# Substitutions in an antibody Fv against a DUF6878 protein

## The starting design

The starting design is an antibody Fv modelled against a DUF6878 domain-containing protein from Alphaproteobacteria.

Target: MTNPSDSSATDSCQSDWEAKRAAQEQLHAELQPLNKAALFDALAVARVTHVVVSFDGYGDSGQIENVEVKAGETVVVMPEAMIEVAEAVWDQPAPNRTTISVADEIDRLVYDLLTDTHCGWENNDGAYGDFTFDVAERTITLDYNERYTASENYTHTF

Starting design: VH: EVQLVQSGAEVKKPGESLKISCKGSGYSIRNPWVGWVRQMPGKGLEWMGIINLGDSNTRYSPSFQGQVTISADKSISTAYLQWSSLKASDTAMYYCARFIFSRLRRRYLDYWGQGTLVTVSS VL: QSVLTQPPSVSGAPGQRVTISCTGSSSNIGAGQSVHWYQQLPGTAPKLLIYGNNRRPSGVPDRFSGSKSGTSASLAITGLQSEDEADYYCQSSDVSTRQLVFGGGTKLTVL

Predicted complex (target, then binder):
Amino acid sequence: MTNPSDSSATDSCQSDWEAKRAAQEQLHAELQPLNKAALFDALAVARVTHVVVSFDGYGDSGQIENVEVKAGETVVVMPEAMIEVAEAVWDQPAPNRTTISVADEIDRLVYDLLTDTHCGWENNDGAYGDFTFDVAERTITLDYNERYTASENYTHTF
Amino acid sequence: EVQLVQSGAEVKKPGESLKISCKGSGYSIRNPWVGWVRQMPGKGLEWMGIINLGDSNTRYSPSFQGQVTISADKSISTAYLQWSSLKASDTAMYYCARFIFSRLRRRYLDYWGQGTLVTVSS
Amino acid sequence: QSVLTQPPSVSGAPGQRVTISCTGSSSNIGAGQSVHWYQQLPGTAPKLLIYGNNRRPSGVPDRFSGSKSGTSASLAITGLQSEDEADYYCQSSDVSTRQLVFGGGTKLTVL
């Protein structure tokens, strides 16, 4: 049961928060391509041609999480290179700039892309798939599947 | 850098209500999960649940479902842990920590608050 | 009763190597869920020591290492120092209960 006074005050606070959220989501959208470029540049310097990140959900796959890094046909170790990235944060309008490893940026980017394409993925125990980073093409392709009685396949290119 | 600052120690009597807080800073808008962990005196770490600071999506450990309320105020990046009626058995240290979904199989707590000691005695 | 089993205590002399085991089941570590480790120094909050089975966060010395095999995981500490005296907890997630699960903790004593 609400009254006009409570609704009015709540709506005002909600509106200000939503404007701040939208600004930070826009900042994130502007920063992500730059962070992606920094990642691909570092992978290219390390002569990596492909990175495949396999994921599998809670409960029903049993598969081991895997990250495979290739230089041509040769499987190689993940480069230890560090890159500067910028990230939208809640507590200031300016982005937070940090230096992180290539491996950590790959993990961040995969999380972001899952959130952008399959909201609620954190709760989907039946989800599995692959992210393929093609360094020459500078593309990331997501092959996302949901397990039920049968799977639903989705393919996204970024 | 991510920082989590918790409210101060509390001394309460059985039956009283309590709300403790965990204010985060430096949180990415893309991974704003906070987890709560209980540590009873002389005991190990117990998982309580998580909340997303952005949308208040909340999940409880079954052991704590109905025992506490986890909530958030997204405008000040703060998570809360709340009891409507404290019991002596609620005496413990309570930690908040940033909860990470690093791919589906990696779920862990990378930055921890300093803890809030809650003492419930008559 | 903790879901992951750790020895209640281990000890070693300065400079030595110690290991701390973490035994789970087919519904957590055996289902491919990663293992993470926390160090809790006396009177302080836990601190992430190892994540993703074998990765060290920035600032953690390379004398700390982790491994996982089958349903078990291990934390190894080489070059043991007096400041390593702490409680150590392993943590994973359980696919059947959909919860984070902790080990009971291991008290490391440096003799």

All structures and binding outcomes here come from prediction, not measurement. HC and LC mark the antibody's heavy and light chains, each numbered sequentially rather than by an antibody scheme.

In CDR-H1, HC I29 nestles among target Q24, E25, A88, V89 and W90, while HC R30 forms salt bridges with target E25, D112 and D116. In CDR-H3, HC F101 lies against target Y111, W121 and E122, and HC S102, R103 and R106 engage target D107. LC Y51 adds a hydrogen bond to target D104.

## Design 1: HC I29→R

With HC I29→R, predicted binding is greatly reduced. The isoleucine packs against target V89 and W90 and shares a backbone hydrogen bond with target A88. The variant cannot be placed reliably, but a long, charged side chain plausibly suits this partly nonpolar site poorly. The start remains the baseline.

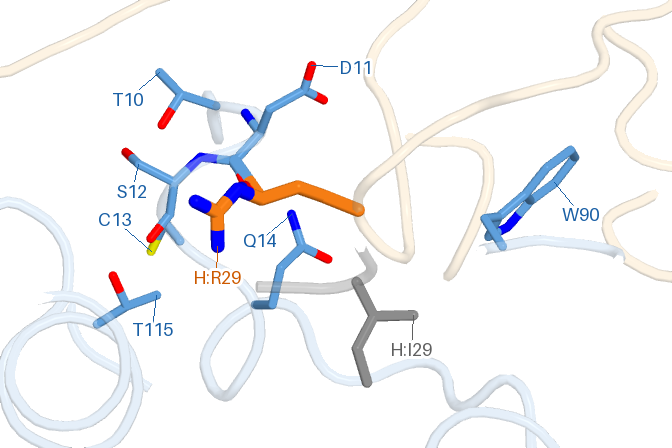
HC I29→R is shown with the old side chain gray, the new one orange, and target residues, including Q14, W90 and T115, blue. These views use one predicted model apiece and draw its polar contacts as dashes; some don't hold up in repeat predictions, and the text doesn't count them.

## Design 2: HC I29→F and LC V95→P

Pairing HC I29→F with LC V95→P makes the Fv less likely to bind, by the model. In the baseline, LC V95 rests on target G59; neither replacement has a trustworthy position. The ring may crowd the isoleucine's site, or proline may distort CDR-L3, and the effects cannot be separated. Neither is kept.

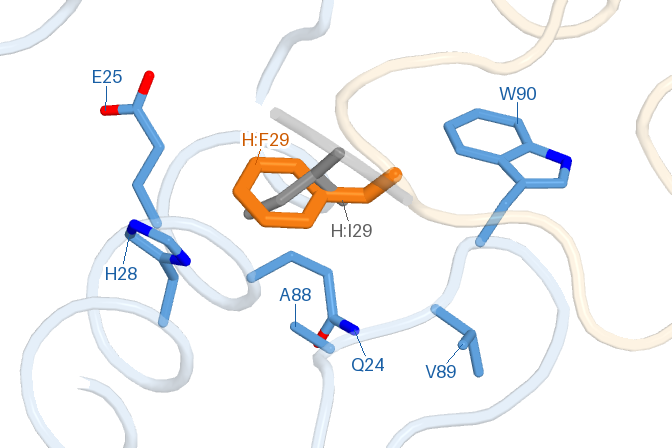
HC I29→F is shown with target Q24, E25, H28, A88, V89 and W90.

## Design 3: HC N31→R

HC N31→R improves predicted binding. Asparagine touches only target Y111, whereas arginine keeps that contact, reaches target R108 and forms a salt bridge with target D112. Added reach and a complementary charge probably outweigh the lost hydrogen bond between HC W33 and target Y111. This becomes the baseline.

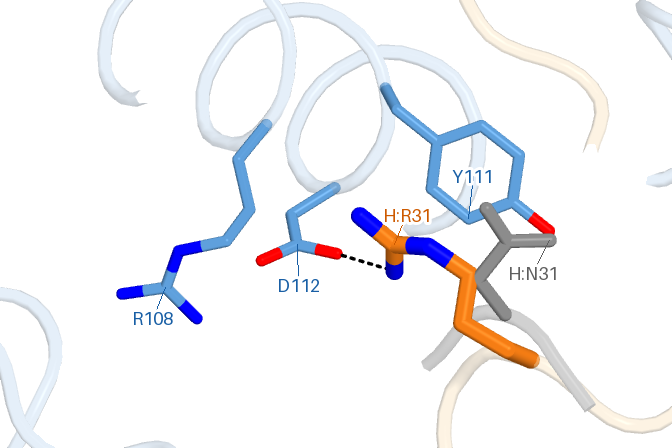
HC N31→R appears with target R108, Y111 and D112.

## Design 4: HC R105→F

Predicted binding is improved by HC R105→F. The arginine lies along target I64 and E65, while phenylalanine settles against the helix bearing target A103, D104 and D107. The pose shifts: HC S102 regains its hydrogen bond to target D107, and HC R103 trades its salt bridge to that residue for a backbone hydrogen bond and meets target F55. A broad ring against the helix may favor this seating. The substitution is carried forward.

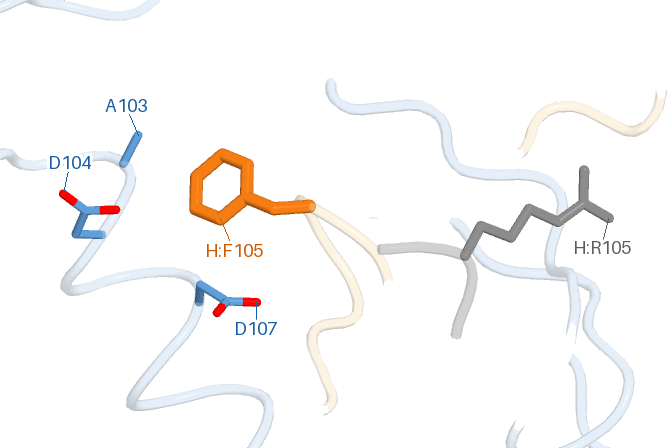
HC R105→F is shown with target A103, D104 and D107, the old binder laid onto the new pose.

## Design 5: HC L104→A and F105→T

Together, HC L104→A and F105→T sharply reduce predicted binding. In the baseline, leucine packs against target V53, I106 and D107, beside the phenylalanine's helix contact. Alanine merely grazes target Q63, and threonine target E65. Lost hydrophobic packing is the likely cause, though each substitution's share is unknown. The baseline stands.

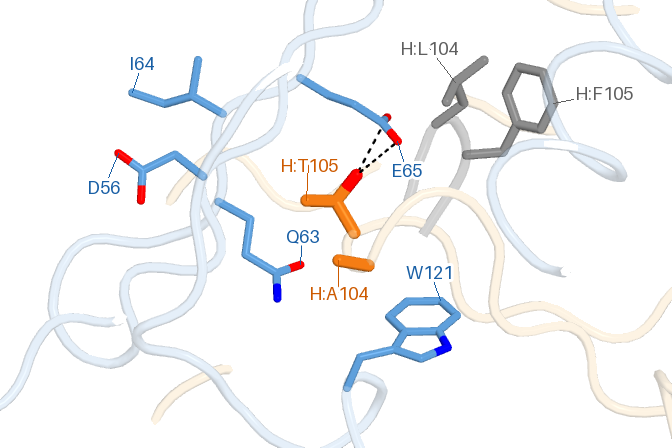
HC L104→A and F105→T appear with target Q63, I64, E65 and W121, the old binder laid onto the new pose.

## Design 6: HC F105→I

The Fv with HC F105→I is less likely to bind, by the model. Isoleucine gives up the ring's packing on target A103 and D104 and only brushes target E65 and D107. Hydrophobicity alone seems insufficient, perhaps because a branched side chain covers the helix less well than a flat ring. Phenylalanine stays.

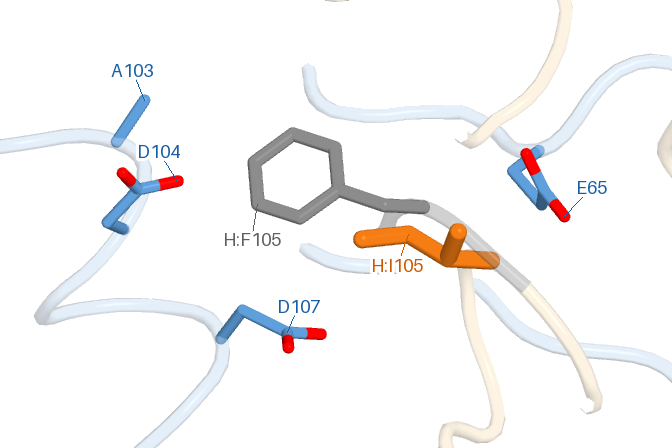
HC F105→I is drawn with target E65, A103, D104 and D107.

## Design 7: HC S102→A

HC S102→A reduces predicted binding. Without the hydroxyl, the hydrogen bond to target D107 disappears. The pose also shifts, and HC R103 leaves target F55 and L114 while recovering its salt bridge to target D107. The serine may therefore help position the loop, and it is retained.

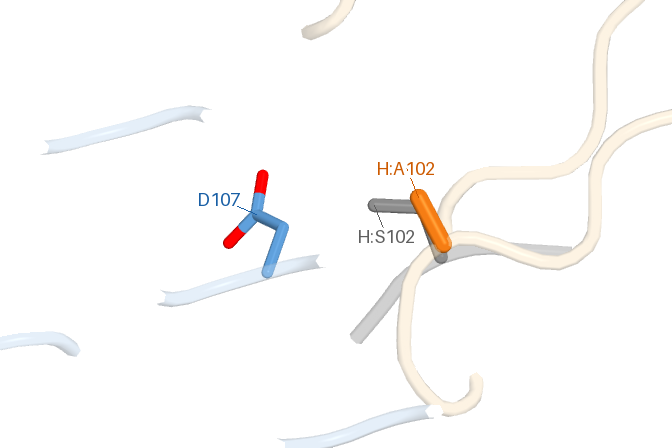
HC S102→A is shown with target D107.

## Design 8: HC I29→V and R30→S

Combining HC I29→V and R30→S leaves the Fv far less likely to bind, by the model. No dependable pose emerges. Valine offers less surface to the site around target W90, and serine cannot reproduce the salt bridges to target E25, D112 and D116. Either loss could matter, and both substitutions are dropped.

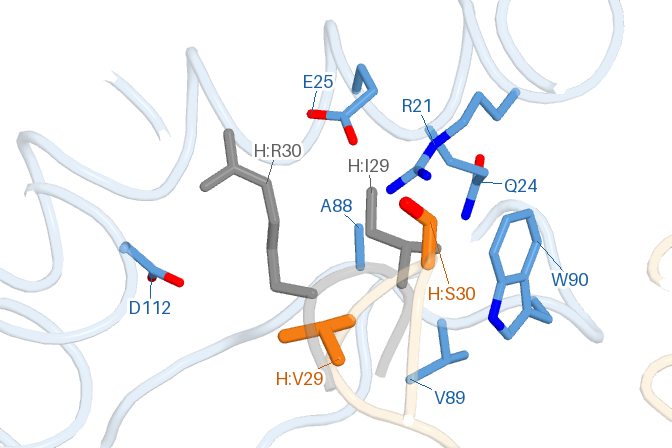
HC I29→V and R30→S are laid onto the earlier pose with target E25, A88, W90 and D112.

## Design 9: HC I29→L

With HC I29→L, predicted binding is strongly reduced. Leucine matches isoleucine in size and hydrophobicity but branches farther from the backbone. The variant's placement is too uncertain to read contacts, yet the result suggests that the site between target Q24 and W90 selects for shape. Isoleucine stays.

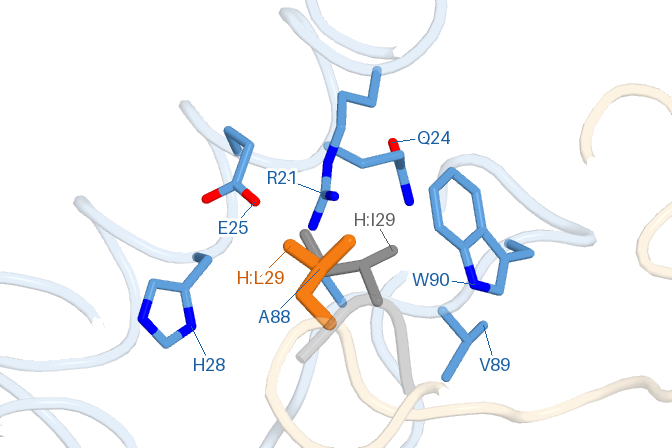
HC I29→L is overlaid on the earlier pose with target Q24, E25, A88, V89 and W90.

## Design 10: HC S102→R

HC S102→R makes binding much less likely, by the model. The serine's hydroxyl, which bonds to target D107, is gone, and no convincing pose results. Arginine could in principle pair with that aspartate, but may be too bulky here or repelled by target R108. The baseline holds.

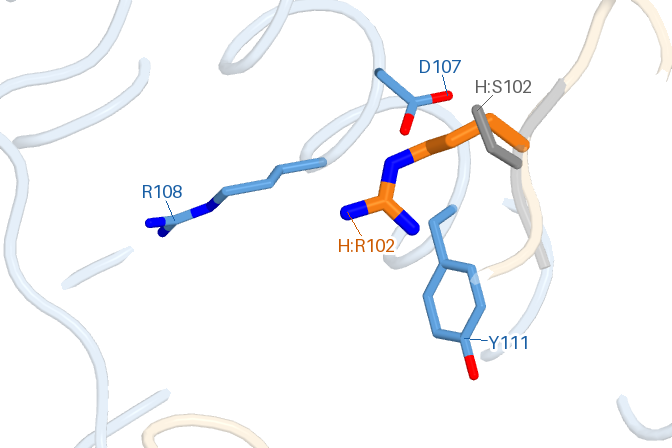
HC S102→R is laid onto the earlier pose with target D107, R108 and Y111.

## Design 11: HC R106→G and R107→N

HC R106→G with R107→N improves predicted binding. Glycine gives up a salt bridge to target E65, while asparagine replaces a glancing contact with target D60 by a hydrogen bond to the backbone of target G59. HC L104 also reaches target V110, and HC R103 bonds to the backbone of target G57, although hydrogen bonds to target D91 and D107 are lost. A less crowded, more flexible loop may fit better, but neither substitution can be credited alone. Both join the baseline.

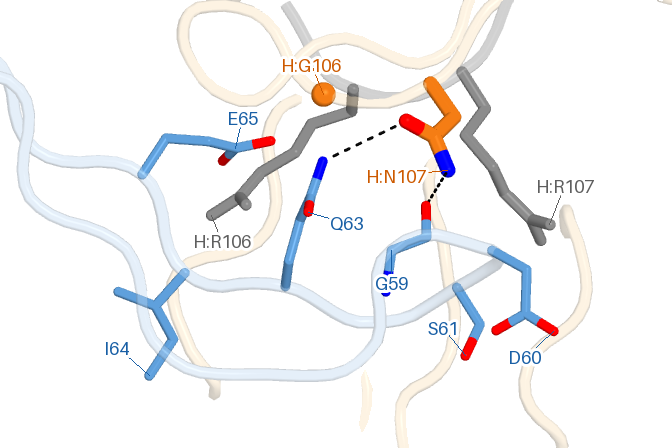
HC R106→G and R107→N appear with target G59, D60, S61 and E65.

## Design 12: HC R30→P

Predicted binding is greatly reduced by HC R30→P. The arginine bridges target E25, D112 and D116 and leans on target H28; the variant has no reliable placement. Proline removes the charge and restricts the backbone, either of which could unseat CDR-H1. Arginine is kept.

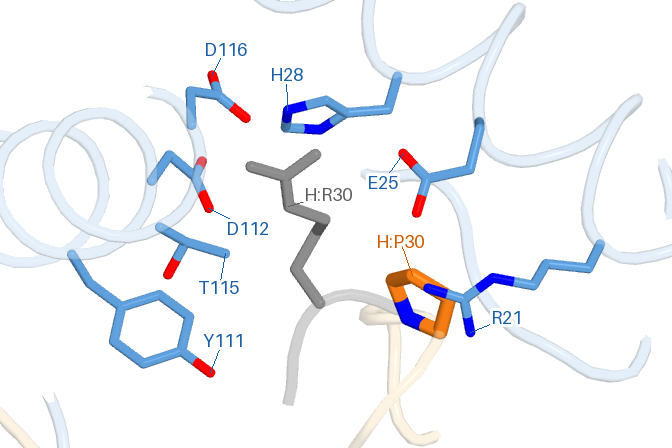
HC R30→P is overlaid on the earlier pose with target E25, H28, D112 and D116.

## Design 13: HC P32→F and N107→T

The Fv carrying HC P32→F and N107→T is far less likely to bind, by the model. In the baseline, proline only skims target Y111 and asparagine bonds to target G59. The new pose is uncertain, so a reshaped CDR-H1 and a lost hydrogen bond both remain possible causes. Neither substitution is adopted.

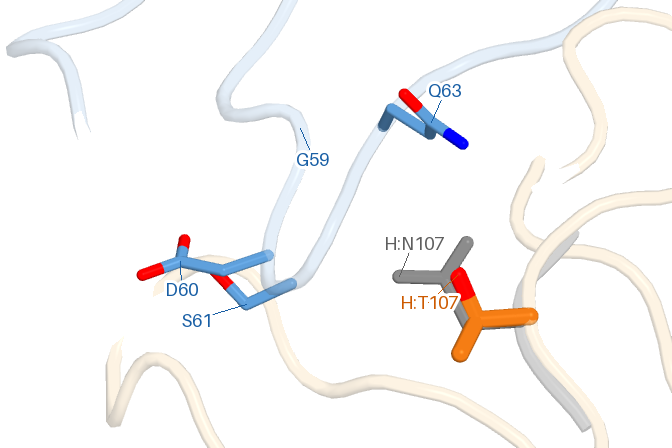
HC N107→T is laid onto the earlier pose with target G59, D60, S61 and Q63.

## Design 14: HC P32→K

HC P32→K sharply reduces predicted binding. The variant cannot be positioned with confidence, and proline's faint contact with target Y111 does not explain so large an effect. Its rigid ring may instead hold CDR-H1 in shape. Proline remains.

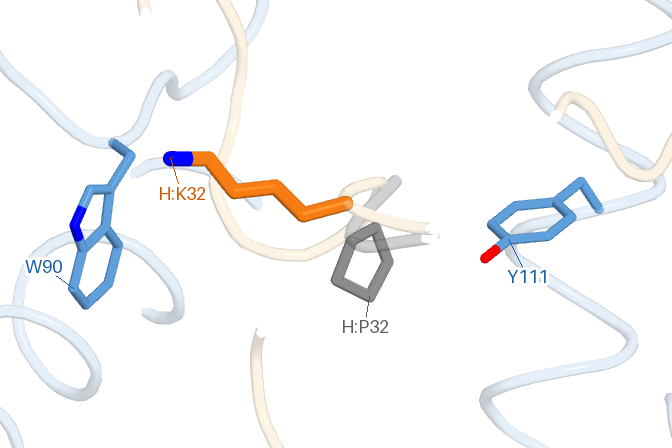
HC P32→K is overlaid on the earlier pose with target W90 and Y111.

## The resulting Fv

Design 11 is the best overall. It carries HC N31→R, R105→F, R106→G and R107→N, its modelled interface is confident, and its predicted binding is greatly improved over the start.

Final design: VH: EVQLVQSGAEVKKPGESLKISCKGSGYSIRRPWVGWVRQMPGKGLEWMGIINLGDSNTRYSPSFQGQVTISADKSISTAYLQWSSLKASDTAMYYCARFIFSRLFGNYLDYWGQGTLVTVSS VL: QSVLTQPPSVSGAPGQRVTISCTGSSSNIGAGQSVHWYQQLPGTAPKLLIYGNNRRPSGVPDRFSGSKSGTSASLAITGLQSEDEADYYCQSSDVSTRQLVFGGGTKLTVL

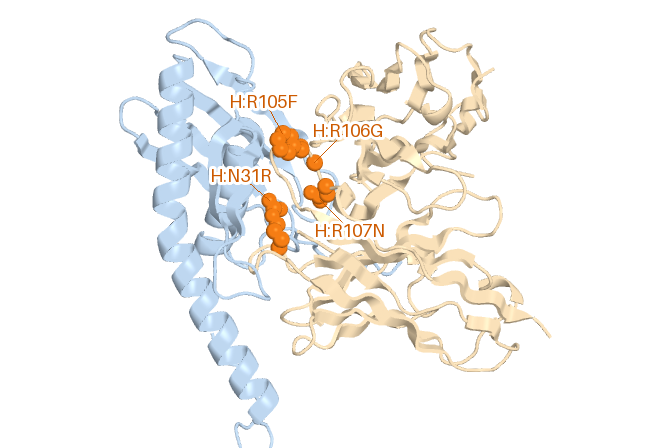
The whole final complex shows the target pale blue, the binder pale orange, and side chains that differ from the start as orange spheres.

## What the target wants

The predictions favor an interface carried by CDR-H1 and CDR-H3. In CDR-H1, they prefer isoleucine at HC 29 against target A88, V89 and W90, arginines at HC 30 and 31 facing acidic helix residues, and proline at HC 32, probably for loop shape.

In CDR-H3, they favor a small hydrogen-bonding serine at HC 102 for target D107, leucine at HC 104 against target V53, I106 and V110, and an aromatic ring at HC 105 on the helix. Glycine and asparagine suit HC 106 and 107, although the evidence there, as for the leucine, comes from paired substitutions.

The predictions argue against replacing HC I29, even with leucine, removing HC R30 or P32, and trimming the hydrophobic tip of CDR-H3. They also discourage adding positive charge indiscriminately: despite the acidic surface, arginine appears to help only where it has both room and a partner.